# Nanobody mutations at the calponin-homology domain of Rng2

The target is the calponin-homology (CH) domain of Rng2, a Ras GTPase-activating-like protein from the fission yeast Schizosaccharomyces pombe. Its binding site consists of a hydrophobic helical patch and the neighboring loops. The binder is a nanobody (VHH) of 117 residues.

Target sequence: LCRVDEAKKWIEECLGTDLGPTSTFEQSLRNGVVLALLVQKFQPDKLIKIFYSNELQFRHSDNINKFLDFIHGIGLPEIFHFELTDIYEGKNLPKVIYCIHALSYFL

Starting nanobody: QLQLVESGGGLVQAGGSMRLSCAASGSVSDTLIGWHRQAPGKQRELVAAIFGGIKIYDDSVKGRFTISRDNTKNTVYLQMNSLKVEDTAVYYCARSDDSFLPQPDYWGQGTQVTVSS

The two are predicted to dock like this:
Amino acid sequence: LCRVDEAKKWIEECLGTDLGPTSTFEQSLRNGVVLALLVQKFQPDKLIKIFYSNELQFRHSDNINKFLDFIHGIGLPEIFHFELTDIYEGKNLPKVIYCIHALSYFL
Amino acid sequence: QLQLVESGGGLVQAGGSMRLSCAASGSVSDTLIGWHRQAPGKQRELVAAIFGGIKIYDDSVKGRFTISRDNTKNTVYLQMNSLKVEDTAVYYCARSDDSFLPQPDYWGQGTQVTVSS
């Protein structure tokens, strides 16, 4: 849980925002909005479309794919990456946190 | 049809405070909604937005402006403190369901905020 809090605080610092309690943070990542906002922050000259609405929840995977494309593009070693199902289906949220931690040191 | 109605604008002295309201005709709880502004001769720019627990601020307003939401009233607020002449602009409420962050899907009609020195 210290790693979860550290990842949350790093993102909050990057975005200049509050992301709510640490206890709900991992689940809050599943729609990919936070991750897409991070991509937009680090690539301000390359606009990305972000899917906020719950009406078409399958489009949340597009948010996540934007993040996965970003970490591939900057050369984060693949050992730190996660798969779409780890986050979108919630099957391995700790792996997503591991990725965010690695990214914070890589950047 | 979605409607966004702004209120609360006007004239204020530099250093003063003002609160803007945006009343939405539908739920604001599952969409990104917030404020953009357009100063004379400039393009519209994002000021602040809220989505769930996430609050986004332009760097020029951090620490001075606070966005908040009342889901029971479908209303979003912008509290503006320590106002500067540079904050003078038409302020627009805006909503995004699926869009680029600086290009919301829906706009209100705007409310004038004028900060005098």
């Amino acid at each position: 849980l210290c790693r979860v809090d550290e990842a949350k605080k790093w993102i909050e610092e990057c975005l200049g925002t509050d992301l709510g309690p640490t206890s709900t943070f991992e689940q809050s990542l599943r729609n990919g909005v936070v991750l897409a906002l991070l991509v937009q922050k680090f690539q301000p000259d390359k606009l990305i479309k972000i899917f906020y609405s719950n009406e078409l929840q399958f489009r949340h995977s597009d948010n996540i794919n934007k993040f996965l494309d970003f970490i591939h593009g900057i050369g984060l070693p693949e050992i730190f990456h996660f798969e779409l199902t780890d986050i979108y289906e919630g099957k391995n949220l700790p792996k997503v946190i591991y990725c965010i931690h690695a990214l914070s040191y890589f950047l | 049809q979605l409607q966004l109605v702004e209120s609360g604008g006007g004239l204020v002295q530099a250093g003063g405070s003002m609160r803007l309201s945006c009343a939405a005709s539908g739920s604001v709880s599952d969409t990104l909604i917030g404020w953009h502004r357009q100063a004379p001769g400039k393009q519209r720019e994002l000021v602040a937005a809220i989505f769930g627990g996430i609050k986004i601020y332009d760097d020029s307003v951090k620490g001075r402006f606070t966005i908040s939401r009342d889901n029971t009233k479908n209303t979003v607020y912008l509290q503006m403190n320590s106002l500067k002449v540079e904050d003078t602009a038409v302020y627009y409420c805006a909503r995004s369901d699926d869009s680029f962050l600086p290009q919301p899907d829906y706009w209100g009609q705007g409310t004038q905020v004028t900060v005098s020195s």

All structures and effects on binding described here are computed, and none has been measured. Residues are numbered sequentially along each chain, without an antibody numbering scheme.

In the starting model, the binder's CDR3 runs along the target loop from L47 to S53, and CDR1 meets target Y52. CDR2 covers the target's helical V33, V34 and L37, along with loop residues T17, L19 and Y52. Each step mutates the parent sequence, meaning the best design so far, and is judged against it.

## Step 1: F100L

With F100L, the binder is predicted to hold the target far less tightly. F100 in CDR3 lies against target L47, I48 and K49, whereas the leucine variant has no reliably modelled position on the target. Leucine is also hydrophobic, so what is missing is probably the broad face of the aromatic ring. The parent sequence keeps F100.

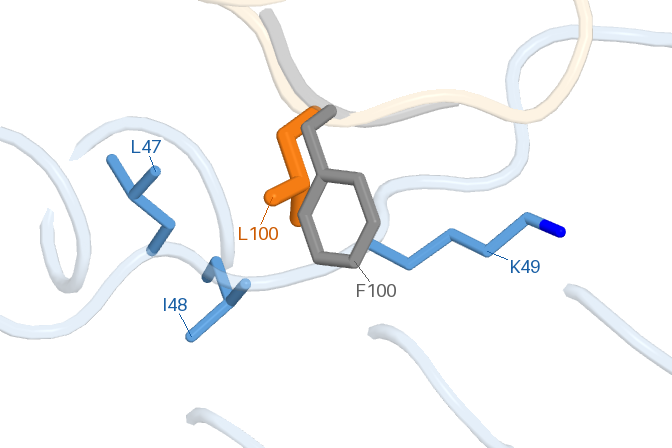
F100L beside target L47, I48 and K49, with the old side chain in gray, the new one in orange and target residues in blue. In every panel, a dashed line is a polar contact in that particular model; the description keeps to bonds found in a majority of the models.

## Step 2: I54S

I54S is expected to weaken binding greatly. I54 in CDR2 rests on target L19 and V34, and with serine the complex can no longer be modelled with confidence. A small polar side chain is presumably a poor partner for these aliphatic residues. Isoleucine stays.

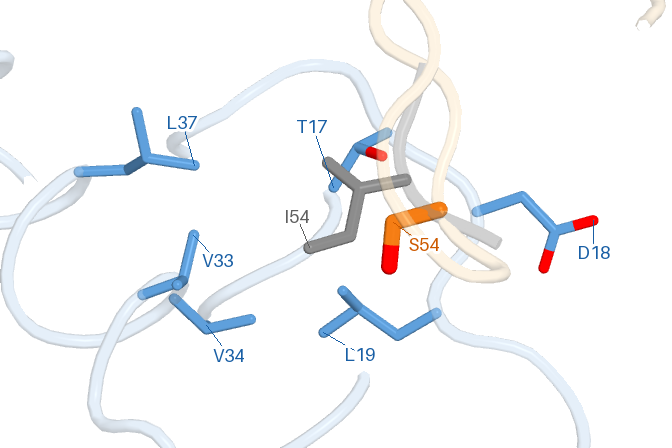
I54S among target L19, V33, V34 and L37.

## Step 3: D98E

Due to D98E, the predicted interaction is undermined. D98 in CDR3 sits against target F51, while the placement of the glutamate variant is uncertain. Because the charge is unchanged, the added methylene group is the likely difficulty, suggesting that side-chain length matters here. The mutation is dropped.

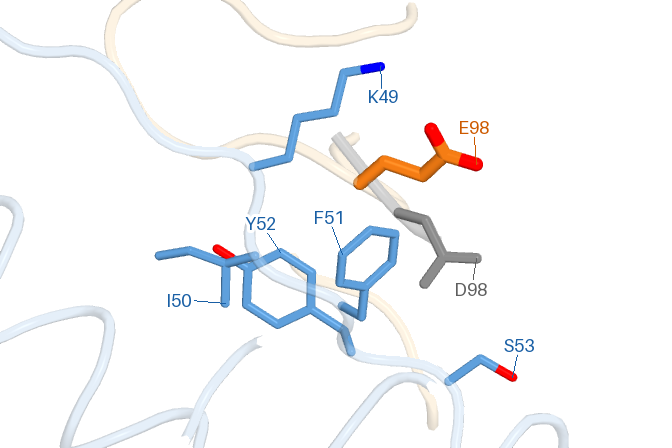
D98E alongside the target loop from K49 to S53.

## Step 4: G53E+F100Y

With G53E+F100Y, the modelled binder appears to bind more tightly. In CDR2, G53 only grazes target D18 and L19, whereas E53 settles against target G20. In CDR3, Y100 preserves the aromatic contact with target L47, I48 and K49 and adds a hydroxyl group. Binder L101 also comes to rest on target L37.

Either mutation, or both, could account for the gain. The pair enters the parent sequence.

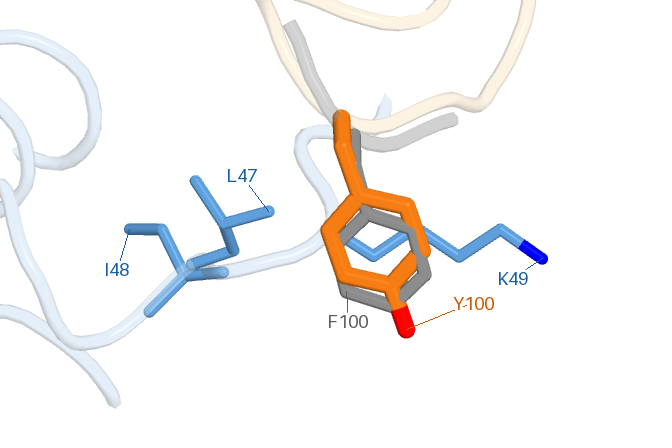
F100Y against target L47, I48 and K49.

## Step 5: I54L

I54L is expected to leave binding about as it is. The CDR2 isoleucine contacts target L19 and V34. Leucine keeps target L19 and trades V34 for T17 and L37. Read alongside I54S, this suggests that the patch needs a sizable hydrophobic side chain but allows different branching. The parent sequence retains I54.

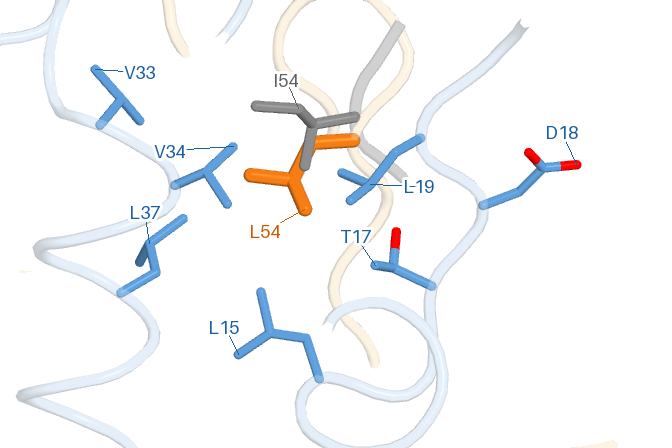
I54L among target T17, L19, V34 and L37.

## Step 6: L101T

Due to L101T, the computed interaction is severely undermined. L101 in CDR3 leans on target L37, and the threonine variant finds no dependable binding arrangement. Threonine is shorter, polar and branched at the beta carbon, so it may remove hydrophobic cover or alter the shape of CDR3. Leucine is kept.

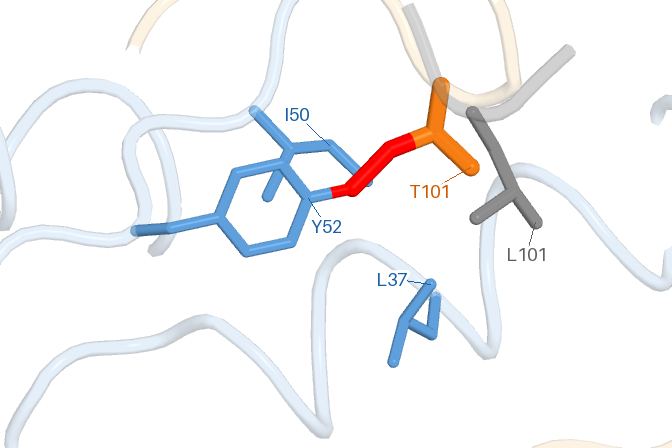
L101T near target L37, I50 and Y52.

## Step 7: I56L

With I56L, the binder is predicted to bind more tightly. I56 in CDR2 is seated on target L37, while L56 only brushes target L15 and L37. Binder I54 gains contact with target L37, but binder L101 loses it, and binder K62 leaves target G16. These shifts do not readily explain the improvement. L56 joins E53 and Y100 in the parent sequence.

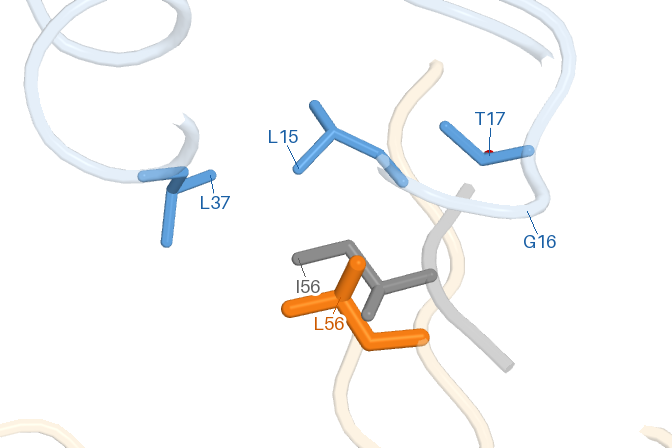
I56L beside target L15, G16, T17 and L37.

## Step 8: L32F+I54L

L32F+I54L is expected to weaken binding sharply. In the parent sequence, L32 in CDR1 contacts target Y52, and I54 in CDR2 contacts target L19 and L37. The double mutant cannot be placed reliably.

Since I54L alone is roughly neutral in step 5, suspicion falls on the bulkier F32, which may crowd target Y52. However, that comparison predates the nearby I56L, so the inference is tentative. Neither mutation is kept.

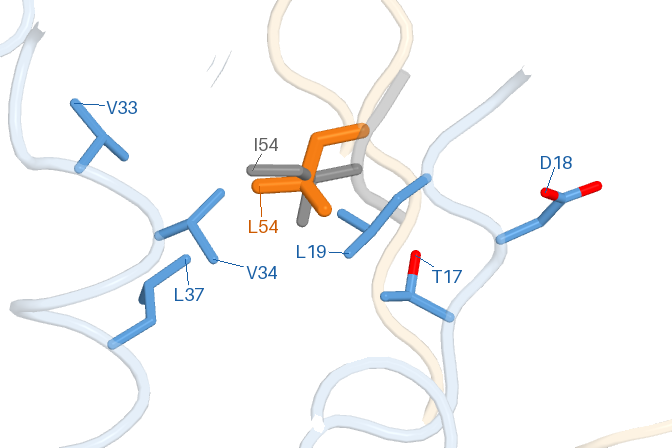
I54L with target L19, V33, V34 and L37.

## Step 9: D97N+Y100W

Due to D97N+Y100W, the predicted interaction is greatly weakened. Within CDR3, D97 forms backbone-to-backbone hydrogen bonds with target Y52 and S53, and Y100 covers target L47, I48 and K49. The variant yields no trustworthy complex. Asparagine removes a charge and tryptophan enlarges a ring, but their effects cannot be separated here. The parent sequence is unchanged.

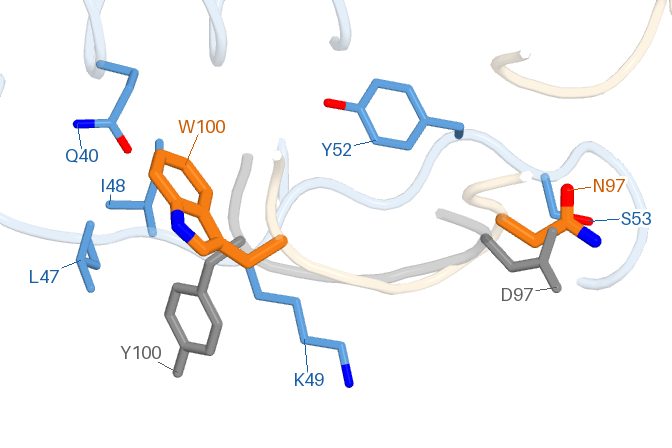
D97N+Y100W with target L47, I48, K49, Y52 and S53.

## Step 10: T31Y

With T31Y, the binder appears in the model to grip the target more tightly. T31 in CDR1 scarcely reaches target Y52, whereas the longer tyrosine lies against target S53. Elsewhere, binder D98 gains a hydrogen bond to the backbone of target Y52, and binder L101 returns to target L37. The ring may both extend the interface and steady the loop that CDR3 binds. Y31 is carried forward.

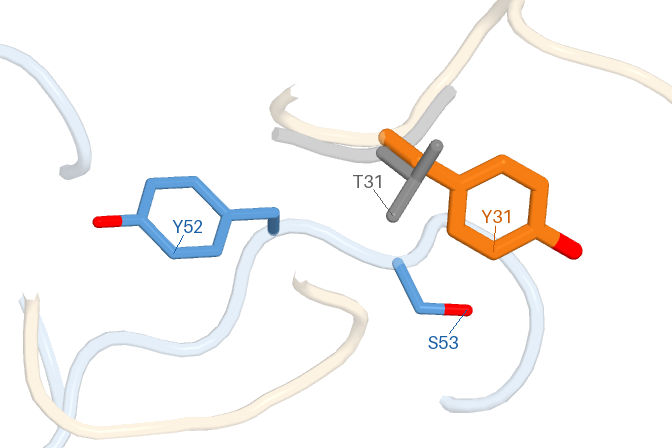
T31Y next to target Y52 and S53.

## Step 11: D97S

D97S is expected to weaken binding severely. D97 in CDR3 pairs its backbone with that of target Y52 and S53, and the serine variant has no well-defined binding mode. Serine offers the same backbone groups, so those bonds alone do not explain the loss. The aspartate side chain may help hold CDR3 in shape, and it is retained.

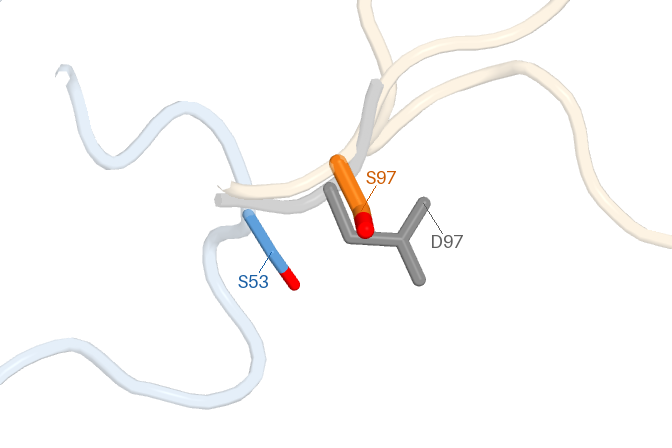
D97S beside target S53.

## Step 12: Y31G

Due to Y31G, the modelled interaction is undermined. The CDR1 tyrosine's contact with target S53 gives way to a glancing approach to target Y52. Binder D30 now rests on target S53 and hydrogen bonds to it and to the backbone of target N54. However, binder D98 loses its bond to target Y52, and binder L101 leaves target L37. The new contacts apparently do not make up for the missing ring, and Y31 stays.

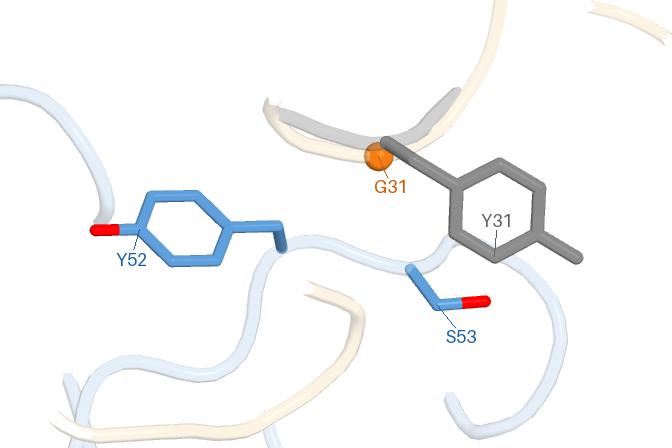
Y31G next to target Y52 and S53.

## Step 13: D98N

With D98N, the binder is predicted to bind more tightly. In CDR3, N98 keeps the aspartate's contact with target F51 and its hydrogen bond to the backbone of target Y52. It also bonds to the backbone of target S53, although binder L101 parts from target L37.

Asparagine is close to aspartate in size, but its amide can donate hydrogen bonds as well as accept them. That plausibly suits an exposed backbone without adding the length of glutamate. N98 enters the parent sequence.

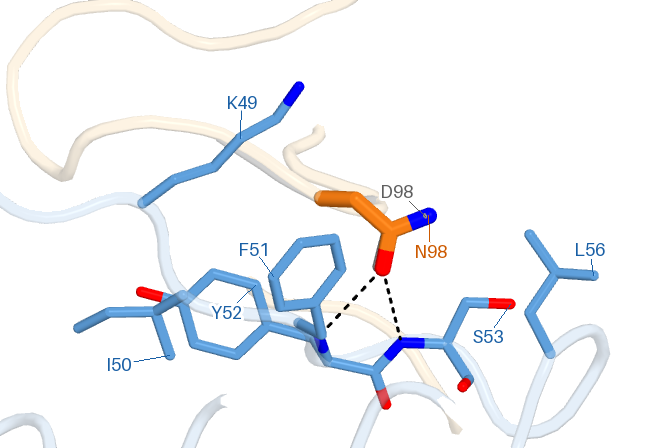
D98N alongside target F51, Y52, S53 and neighboring loop residues.

## Step 14: Y31T

Y31T is expected to weaken binding. In the current parent sequence, Y31 in CDR1 lies on target S53 and also hydrogen bonds to target E55. Threonine makes no lasting contact, and binder N98 loses its bonds to the backbone of target Y52 and S53. As with glycine, removing the tyrosine disturbs binder position 98, which suggests that the two positions work together. Y31 is kept.

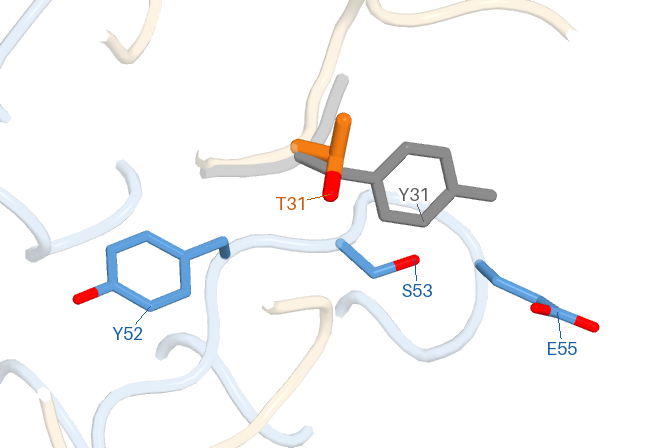
Y31T near target Y52, S53 and E55.

## Step 15: E53T

After E53T, the predicted interaction is essentially undisturbed. E53 in CDR2 rests on target L19 and G20, whereas threonine only skims the target stretch from T17 to G20. Binder I54 also loses contact with target V34. Neither the charge nor the reach of glutamate therefore seems essential, although this does not settle which mutation matters in step 4. The parent sequence keeps E53.

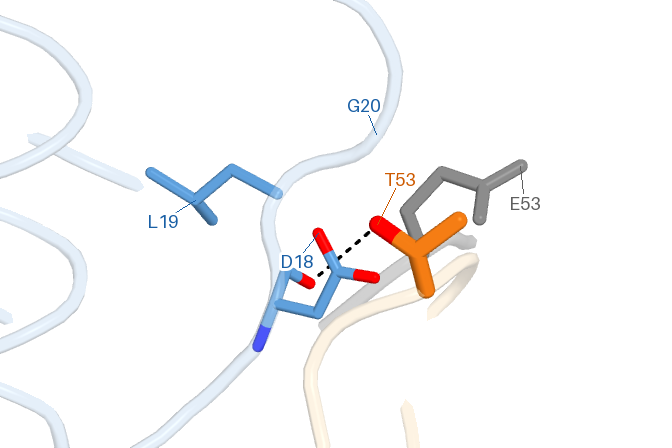
E53T beside target D18, L19 and G20.

## Step 16: Y31V+D97E

With Y31V+D97E, the modelled binder appears to bind less tightly. In CDR1, valine gives up the tyrosine's contacts with target S53 and E55 and just brushes target Y52. In CDR3, E97 preserves the backbone pairing with target Y52 and S53, but binder N98 loses its hydrogen bonds to those residues.

The pattern resembles the other replacements of Y31, though a contribution from D97E cannot be excluded. Both mutations are set aside.

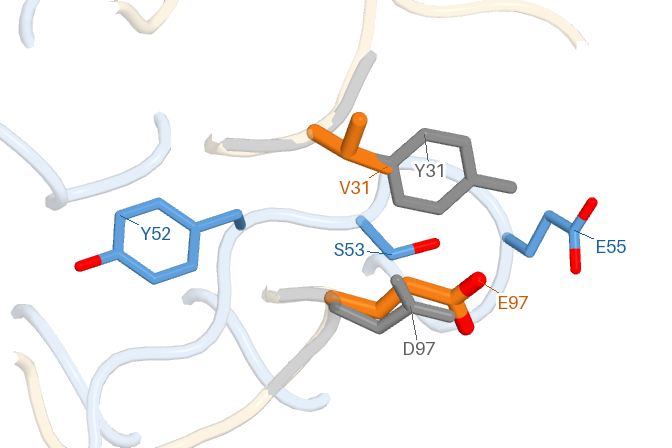
Y31V+D97E with target Y52, S53 and E55.

## Step 17: S99V

S99V is expected to weaken binding greatly. The backbone of S99 in CDR3 hydrogen bonds to that of target I50, and with valine the binder's position becomes uncertain. A branched, nonpolar side chain may obstruct the close approach of the backbones, or the serine hydroxyl may support the shape of CDR3. Serine remains.

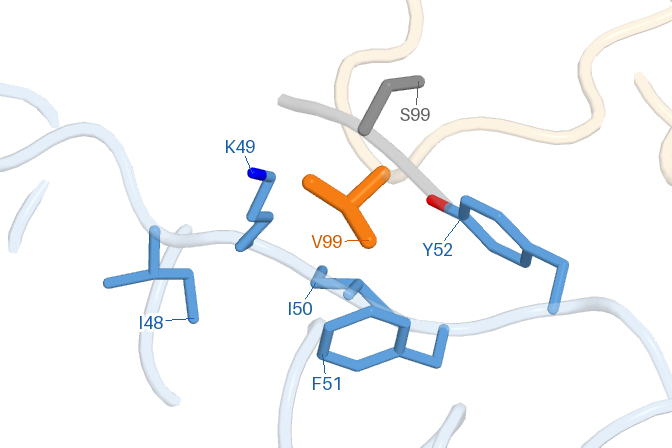
S99V along the target loop from I48 to Y52.

## Step 18: L32F+N98E

Due to L32F+N98E, the computed interaction is severely undermined. L32 in CDR1 contacts target Y52, while N98 in CDR3 lies on target F51 and bonds to the backbone of target Y52 and S53. No convincing complex emerges for the variant.

Glutamate adds length and removes the amide donor, and phenylalanine adds bulk. Each also appears in an earlier unfavorable variant, so either could contribute. The parent sequence stands.

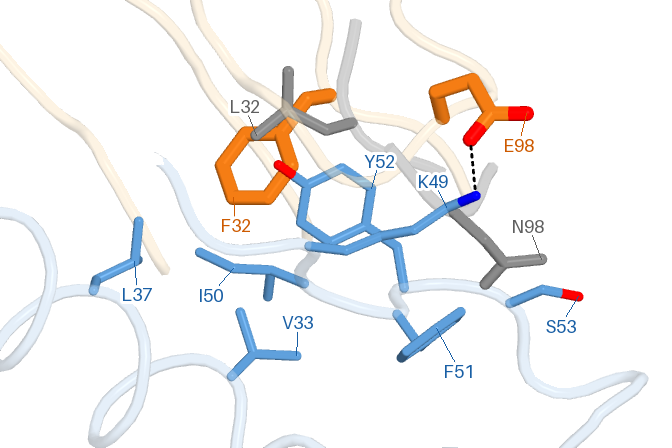
L32F+N98E with target V33, L37 and the loop from K49 to S53.

## The combined design: T31Y+G53E+I56L+D98N+F100Y

The best design in the series is the parent sequence established in step 13. It is predicted to bind far better than the starting nanobody, and its interface is modelled with confidence.

Final nanobody: QLQLVESGGGLVQAGGSMRLSCAASGSVSDYLIGWHRQAPGKQRELVAAIFGEIKLYDDSVKGRFTISRDNTKNTVYLQMNSLKVEDTAVYYCARSDNSYLPQPDYWGQGTQVTVSS

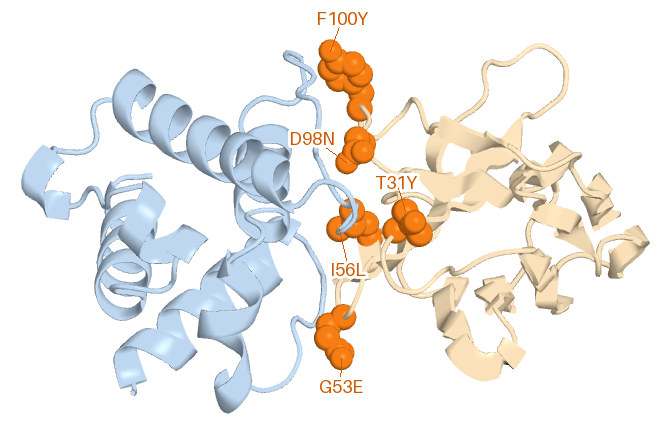
The whole final complex, with the target in pale blue, the binder in pale orange and the side chains that differ from the start as orange spheres.

## What this target wants from a binder

The predictions favor a CDR3 that follows the target loop from L47 to S53 closely. Binder D97 and S99 supply backbone pairing, and a short amide at binder position 98 lies on target F51 while bonding to the target backbone. Phenylalanine or tyrosine at binder position 100 covers target L47 to K49, with binder P102 also on L47. Binder L32, F51 and S96 gather around target Y52. At binder position 31 the preferred residue is tyrosine, which reaches target S53 and E55 and seems to support binder N98.

On the helical patch, the predictions favor hydrophobic CDR2 side chains: binder F51 against target V33, isoleucine or leucine at binder position 54, and leucine at position 56 near target L37. Binder K55 adds a backbone hydrogen bond to target T17, and binder position 53 accepts glutamate and threonine about equally.

The binder substitutions predicted to cost most on their own are serine at 54 or 97, valine at 99, leucine at 100 and threonine at 101, even though L101 contacts the target only in some models. Glutamate at 98 and small residues at 31 carry a lesser penalty. Binder F32, N97, E97 and W100 occur only in unfavorable pairs, so the predictions counsel caution with them without establishing their individual effects.